Editing a nanobody against a (2Fe-2S)-binding protein

The target is a (2Fe-2S)-binding protein, or possibly one domain of it, and the binder is a 125-residue nanobody.

Target sequence: MPHPVAKRSAVPPGTTLRVEVDGVEVLLCNVDGEIYAVEDLCTHDGGPLDQGELQGCRIMCPRHGALFDVTSGRALTLPAVVPLPTYEVRIEGDDIFVEV

Starting nanobody: QVQLVESGGGSVQAGGSLRLSCAASGQTSSINYMGWFRQAPGKEREGVAALRVSGGSTYYADSVKGRFTVSLDNAKNTVYLQMNSLKPEDTALYYCAALVIAYRGADEAEFYMYWGQGTQVTVSA

Structure prediction before any mutation:
Amino acid sequence: MPHPVAKRSAVPPGTTLRVEVDGVEVLLCNVDGEIYAVEDLCTHDGGPLDQGELQGCRIMCPRHGALFDVTSGRALTLPAVVPLPTYEVRIEGDDIFVEV
Amino acid sequence: QVQLVESGGGSVQAGGSLRLSCAASGQTSSINYMGWFRQAPGKEREGVAALRVSGGSTYYADSVKGRFTVSLDNAKNTVYLQMNSLKPEDTALYYCAALVIAYRGADEAEFYMYWGQGTQVTVSA
Repeated sequence: MPHPVAKRSAVPPGTTLRVEVDGVEVLLCNVDGEIYAVEDLCTHDGGPLDQGELQGCRIMCPRHGALFDVTSGRALTLPAVVPLPTYEVRIEGDDIFVEV
Repeated sequence: QVQLVESGGGSVQAGGSLRLSCAASGQTSSINYMGWFRQAPGKEREGVAALRVSGGSTYYADSVKGRFTVSLDNAKNTVYLQMNSLKPEDTALYYCAALVIAYRGADEAEFYMYWGQGTQVTVSA
């Protein structure tokens, strides 16, 4: 039986929350009420993204400024060109489940 | 301020090669990274290749790895994209990009992205 990784109420719109799922660091991102899950790892330098700001559907890596679209993982700006891994999210009530 | 001008786009048959150029002007000594993004009609823009100006490290999207090579001529402030073994799915508008990182004291930085207007690459079957 999978366990929820977080409460939906713990990730208000416009915010992120880092969780660990089966050894993978995952960043939950609330984009206007929809929860997306990306790997908490900048594909340029391996740094974590959870210290970055979420602006709309975009998260910026604070180390070198790479922007990513959290809905698809797509790298939007230099220095990143490789997309983030993304993960499937399911919501049941206030419980968030992530498939890694 | 940085200005970027792409050239070298065109039409080629599948399996062919093209070399794109991007000449940078303005405050070019401040550029930390240069690279290429592309956008096919009706699709989202995607990363292709990037190069760190200091040290020359290169980065590639998986879809182009082994076929495309990004390189820099420092004397001309020009980045190149050598595209070999082209496929119809490489058809896109190719944008040159440059990133300037301006450090402001310890642990603070500002990020400035500059974009060219794009050069069209069309690969026919």

The site is mostly loop, taking in target His44, Pro62 to His64 and Arg74 to Val82, with Met60, Gly65 and Ala66 on strands. Numbering runs sequentially along each chain and follows no antibody scheme. Every structure and every effect on binding here is a computational call, and nothing has been measured. Each candidate edits the working design, meaning the best so far, and is compared with it.

Candidate 1. With Tyr59Asn + Ala98Met + Phe111Leu, the binder is predicted to bind less avidly, so the start stands. Originally, CDR2 Tyr59 rests on target His44, CDR3 Ala98 grazes target Leu78, and CDR3 Phe111 covers target Met60, His64 and Gly65. The variant has no reliable pose, so losing aromatic packing is only a plausible explanation.

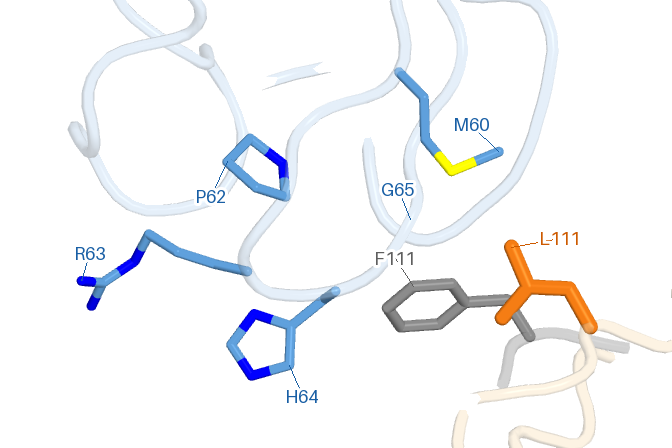
Phe111Leu beside target Met60 and Pro62 to Gly65, with the old side chain gray, the new one orange and target residues blue. In every panel, a dashed line is a polar contact in that particular model; the description keeps to bonds found in a majority of the models.

Candidate 2. Once Met34Leu + Arg104Leu + Met113Asn is made, the binder is expected to grip more tightly, and this becomes the working design. In CDR3, Asn113 keeps methionine's contact with target Thr77 but gives up Leu78. CDR1 residue 34 only brushes target Leu78 either way, and CDR3 residue 104 makes no lasting contact. These contacts do not explain the gain.

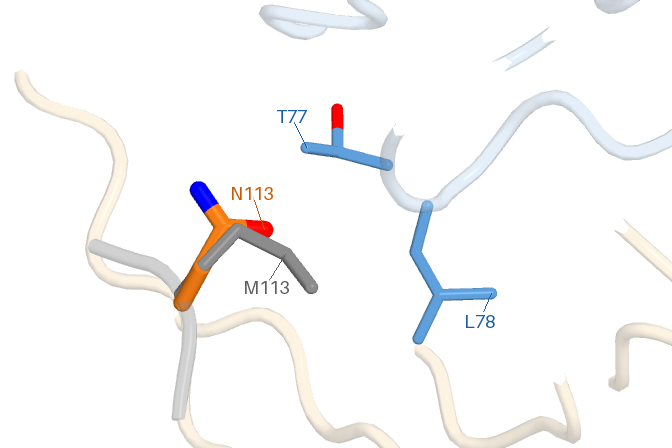
Met113Asn beside target Thr77 and Leu78.

Candidate 3. In silico, Ala50Trp + Tyr59Phe + Leu99Thr should lower affinity sharply, and the edits are dropped. No dependable pose emerges. CDR2 Ala50 lies at the edge of target Leu78, Pro79 and Val81, where tryptophan may not fit. Threonine could also weaken the hydrophobic packing of CDR3 Leu99 on target Leu78 and Pro79, while residue 59, beside target His44, loses its hydroxyl.

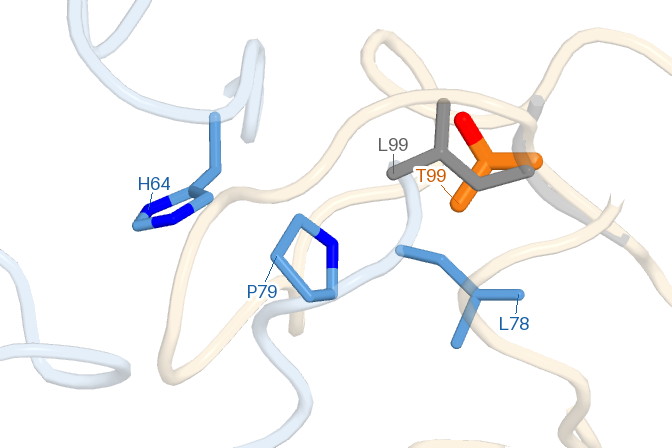
Leu99Thr, laid onto the earlier design's pose, with target His64, Leu78 and Pro79.

Candidate 4. With Tyr33Phe + Leu99Lys + Tyr112Glu, the modelled binder grips better, and all three edits carry forward. CDR1 Phe33 gives up tyrosine's hydrogen bond to target His44 but still packs on His44, Leu78 and Pro79, and adds His64. Lys99 leaves target Pro79, stays against Leu78 and hydrogen-bonds to the backbone of Gly65 and Leu78. Lysine plausibly suits this spot because its hydrocarbon stem can pack while its amine reaches backbone carbonyls. CDR3 residue 112 stays clear of the target. In the framework, Glu44 escapes the like charge of target Asp69, and Arg45 trades a hydrogen bond to the target Leu76 backbone for one from its own backbone to target Arg74.

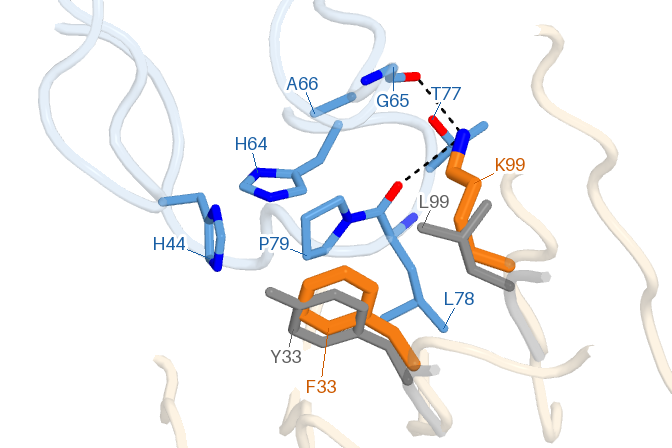
Tyr33Phe and Leu99Lys among target His44, His64 to Ala66 and Thr77 to Pro79.

Candidate 5. Predicted engagement by the Leu34Gly + Ala50Phe + Asn113Arg variant wanes, and it is set aside. The nanobody docks differently. Arg113 leaves target Thr77 to form a salt bridge with Glu25, hydrogen-bond to the Asp40 and Gly46 backbone, and pack on Gly47 and Pro48. Phe50 meets target Thr43 and Val82, and Gly34 loses touch. The new contacts apparently do not compensate for leaving the original pose.

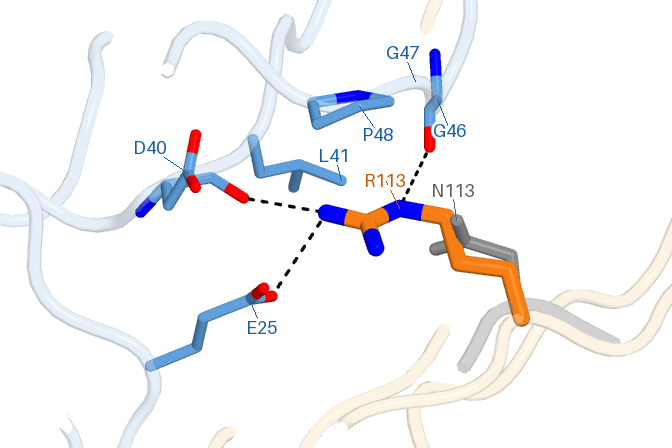
Asn113Arg, with the old binder laid onto the new pose, near target Glu25, Asp40, Leu41 and Gly46 to Pro48.

Candidate 6. With Tyr59Ser + Ala98Gly + Ile101Phe, the binder is predicted to bind about as before, so the working design stays. Ser59 loses target His44 and only skims Pro79 and Val81. Gly98 still grazes target Leu78, and CDR3 Phe101 packs on target His64 as isoleucine does. Tyrosine at 59 seems dispensable, unless another edit offsets its loss.

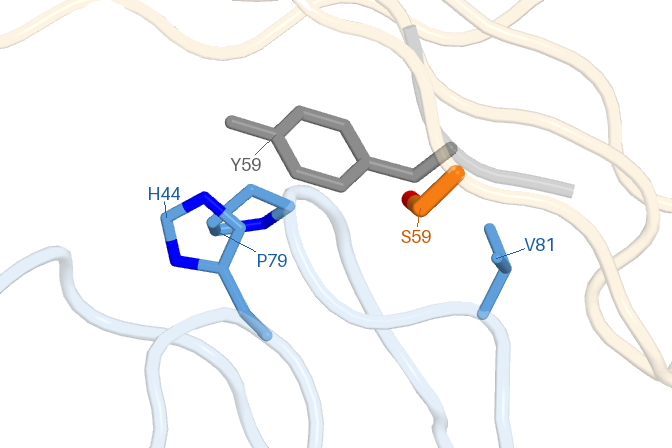
Tyr59Ser near target His44, Pro79 and Val81.

Candidate 7. Once Phe33Tyr + Lys99Leu + Phe111Tyr is made, the binder is expected to grip far more loosely, and the edits are discarded. Tyr33 regains its hydrogen bond to target His44 but loses His64. Leu99 still packs on target Leu78, yet its side chain cannot make lysine's hydrogen bonds. Tyr111 keeps target Met60, His64 and Gly65 but loses Arg63, which Phe111 reaches in the working design. Any of these losses could contribute.

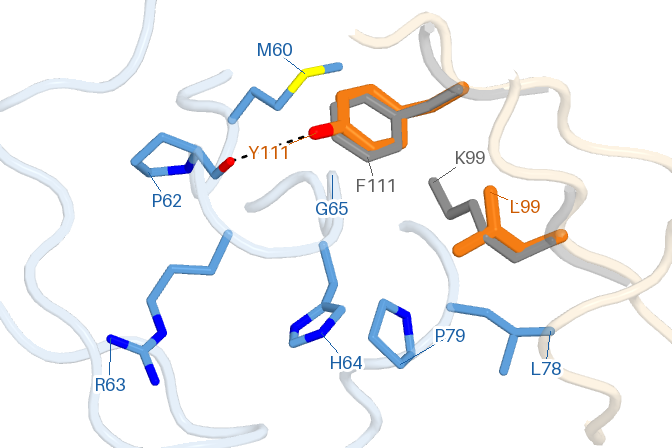
Phe111Tyr and Lys99Leu with target Met60, Pro62 to Gly65, Leu78 and Pro79.

Candidate 8. In silico, Leu34Met + Phe111Gln + Asn113Gln should lower affinity greatly, leaving the working design in place. Gln111 holds only target Met60, abandoning Arg63, His64 and Gly65. Gln113 keeps target Thr77 and adds packing and a backbone hydrogen bond at Leu78, while Met34 remains marginal. The likeliest reading is that a flexible amide cannot replace the broad face of the ring at 111.

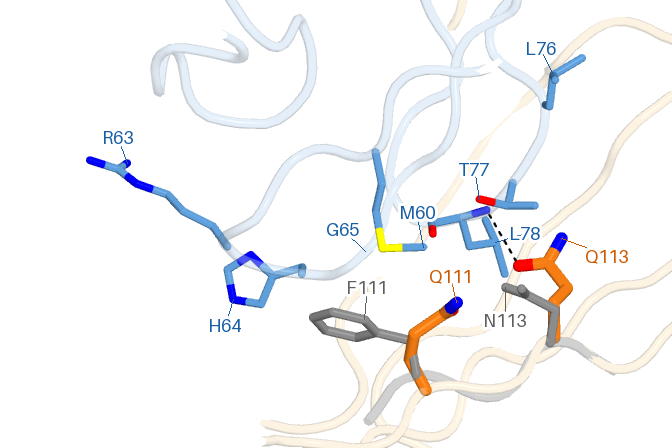
Phe111Gln and Asn113Gln with target Met60, Arg63 to Gly65 and Leu76 to Leu78.

Candidate 9. With Ile101Thr + Phe111Pro + Asn113Phe, the modelled binder grips much worse and is not kept. Thr101 loses target His64, and Pro111 loses its whole patch, though Phe113 still meets target Thr77. The unedited Lys99 also loses its bonds to the target Gly65 and Leu78 backbone, suggesting that it depends on the surrounding CDR3 for placement.

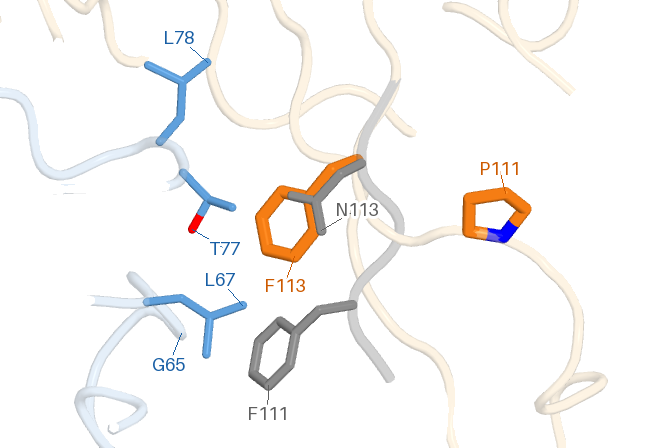
Phe111Pro and Asn113Phe, with the old binder laid onto the new pose, near target Gly65, Leu67, Thr77 and Leu78.

Candidate 10. Predicted engagement by the Phe33Tyr + Lys99Leu + Asn113Gln variant falls steeply, so nothing carries forward. Tyr33 hydrogen-bonds to target His44 but loses His64 and Leu78. Leu99 packs on target Leu78 and Pro79 without lysine's backbone bonds. Gln113 hydrogen-bonds to target Thr77 and the Leu78 backbone, and binder Arg45 switches back from target Arg74 to Leu76. With Phe111 intact this time, suspicion falls on reverting positions 33 and 99.

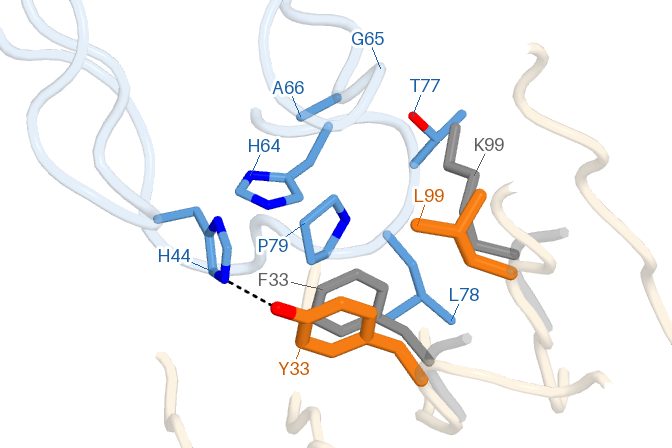
Phe33Tyr and Lys99Leu among target His44, His64 to Ala66 and Thr77 to Pro79.

Candidate 11. With Tyr59Val + Lys99Arg + Phe111Ala, the binder is predicted to bind far less avidly, and the edits are dropped. Ala111 no longer reaches the target, and Val59 meets target Val81 instead of His44. Arg99 packs on target His64 and Leu78 and bonds to the His64 backbone in place of Gly65 and Leu78. Keeping the charge does not reproduce lysine's geometry, although the missing ring at 111 could itself explain the fall.

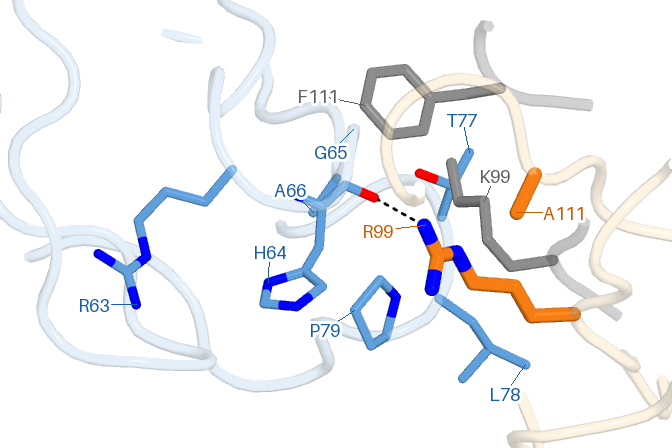
Lys99Arg and Phe111Ala with target Arg63 to Ala66 and Thr77 to Pro79.

Candidate 12. Once Phe33Gln + Tyr59His + Ala97Val is made, the binder is expected to grip much more loosely, and the working design stands. There is no trustworthy pose. Glutamine removes the ring lying against target His44, His64, Leu78 and Pro79, and valine may crowd target Leu78, on which CDR3 Ala97 already packs. The effect of histidine at 59 cannot be separated out.

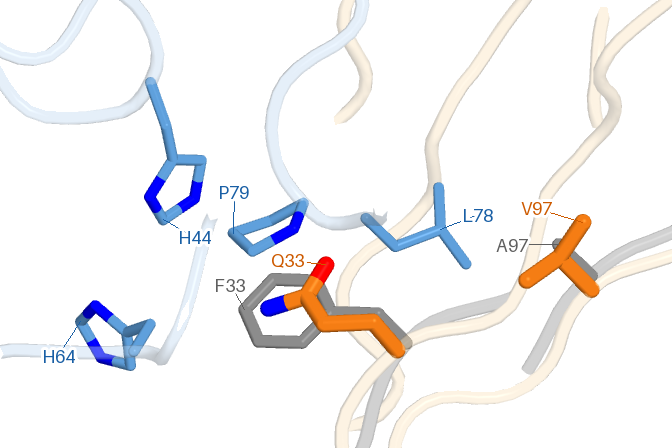
Phe33Gln and Ala97Val, laid onto the earlier design's pose, with target His44, His64, Leu78 and Pro79.

Candidate 13. In silico, Arg52Lys + Lys99Leu + Asn113Gln should lower affinity, so it too is set aside. CDR2 residue 52 loses its faint contact with target His64, and the unedited Phe33 slips off that histidine. Leu99, Gln113 and Arg45 behave as in candidate 10, so glutamine's extra hydrogen bonds again seem not to replace lysine's. The milder decline hints that keeping Phe33 helps, though residue 52 also differs.

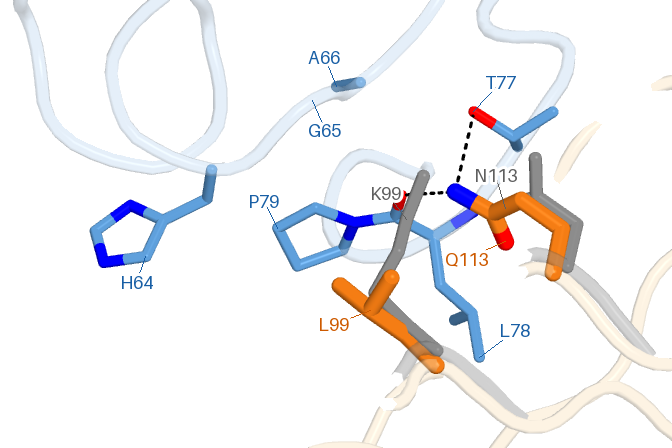
Lys99Leu and Asn113Gln with target His64 to Ala66 and Thr77 to Pro79.

Candidate 14. With Arg52Gln + Ser54Gly + Tyr59His, the modelled binder grips better and becomes the working design. In these CDR2 edits, Gln52 gives up a glancing contact with target His64, and residue 54 stays out of contact. His59 replaces tyrosine's packing on target His44 with a hydrogen bond to its backbone, and binder Ala50 settles onto target Val81. The smaller, polar ring may let CDR2 sit closer, but candidate 12 shows that His59 does not guarantee a gain.

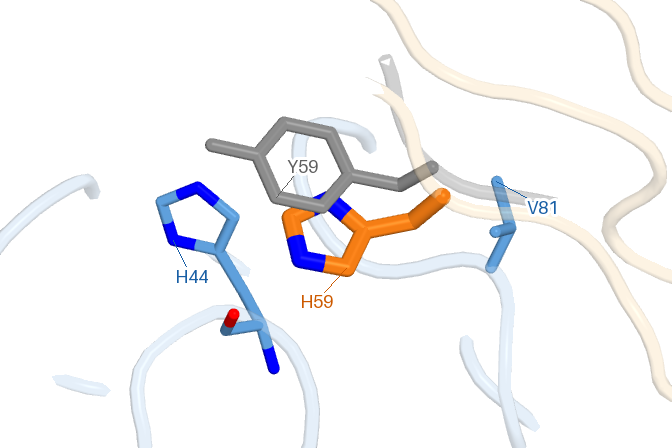
Tyr59His beside target His44 and Val81.

Candidate 15. Predicted engagement by the Phe33Leu + Gly35Tyr + Phe111Ser variant drops sharply, and it is discarded. No credible pose remains. Both rings flanking target His64 are gone, and a bulky tyrosine replaces CDR1 Gly35 just beside target Leu78. Lost packing and crowding are both plausible causes.

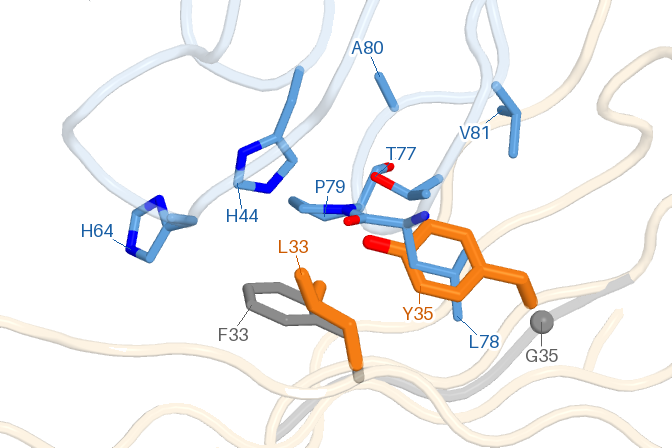
Phe33Leu and Gly35Tyr, laid onto the earlier design's pose, with target His44, His64 and Thr77 to Val81.

Candidate 16. With Gly35Ile + Ala97Tyr + Ile101Leu, the binder is predicted to bind much less avidly, so the working design stays. Again the pose is unresolved. Binder Gly35 and Ala97 both border target Leu78, and enlarging them probably fills the space it occupies. Leucine at 101, the position facing target His64, looks the gentler change.

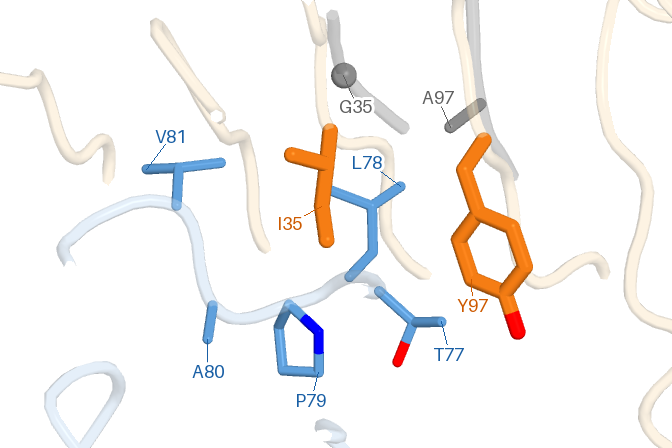
Ala97Tyr and Gly35Ile, laid onto the earlier design's pose, with target Thr77 to Val81.

Candidate 17. Once Phe33Ile + His59Tyr + Lys99Tyr is made, the binder is expected to grip far more loosely, and the edits are not kept. Ile33 retains target Leu78 and Pro79 but loses both histidines. Tyr59 loses the bond to target His44 and merely brushes Val81. Tyr99 packs on target His64, Leu78 and Pro79, swapping lysine's bonds for one to the His64 backbone. Binder Ile101 and Phe111 lose target His64 and Met60, respectively. Binder Glu44 gains a hydrogen bond to target Ser72 but presses against the like-charged Asp69. The interface seems to shift as a whole.

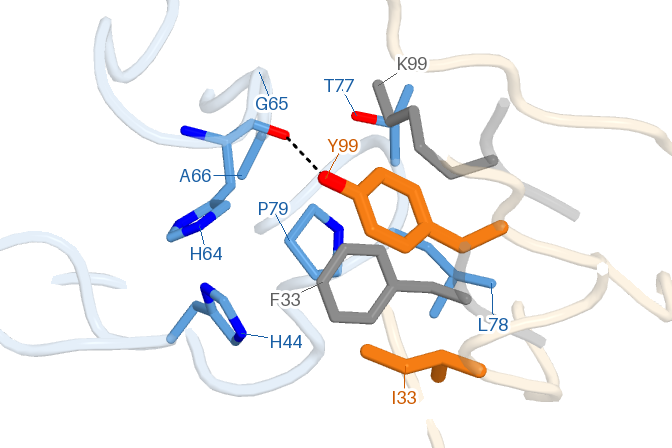
Lys99Tyr and Phe33Ile among target His44, His64 to Ala66 and Thr77 to Pro79.

The best design overall is candidate 14, which also carries the edits of candidates 2 and 4. It is predicted to bind far better than the start, with a confidently modelled interface.

Final nanobody: QVQLVESGGGSVQAGGSLRLSCAASGQTSSINFLGWFRQAPGKEREGVAALQVGGGSTHYADSVKGRFTVSLDNAKNTVYLQMNSLKPEDTALYYCAAKVIAYLGADEAEFENYWGQGTQVTVSA

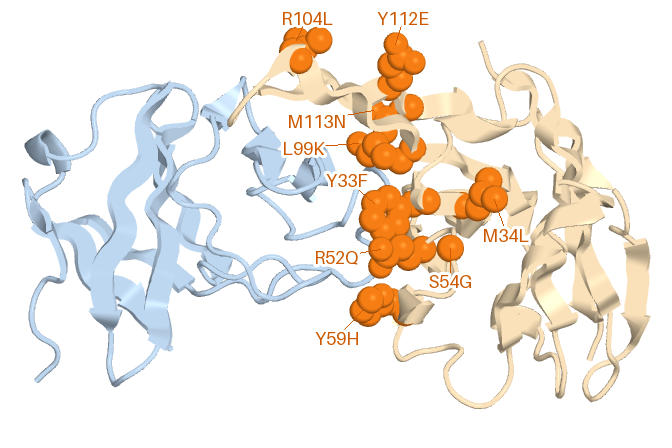
The whole final complex, with the target pale blue, the binder pale orange and side chains that differ from the start as orange spheres.

Because the edits come in groups, each position's preference is an inference. The predictions favor phenylalanine at binder 33, across target His44, His64, Leu78 and Pro79, and at 111, over target Met60 and Arg63 to Gly65. They favor lysine at 99, bridging the target Gly65 and Leu78 backbone. Histidine at 59, bonded to the target His44 backbone, and a hydrophobic residue at 101 against target His64 support this core, while asparagine suffices at 113 beside target Thr77. The framework contributes too, with Phe37 on target Leu76 to Leu78 and Val81, Glu44 salt-bridged to target Arg74, and the Arg45 backbone bonded to that same arginine.

The predictions also favor small side chains at binder 35, 50 and 97, leaving room for target Leu78 and Val81. They argue against adding bulk there, replacing Phe33, Lys99 or Phe111, or giving up their packing and backbone bonds for hydrogen bonds elsewhere.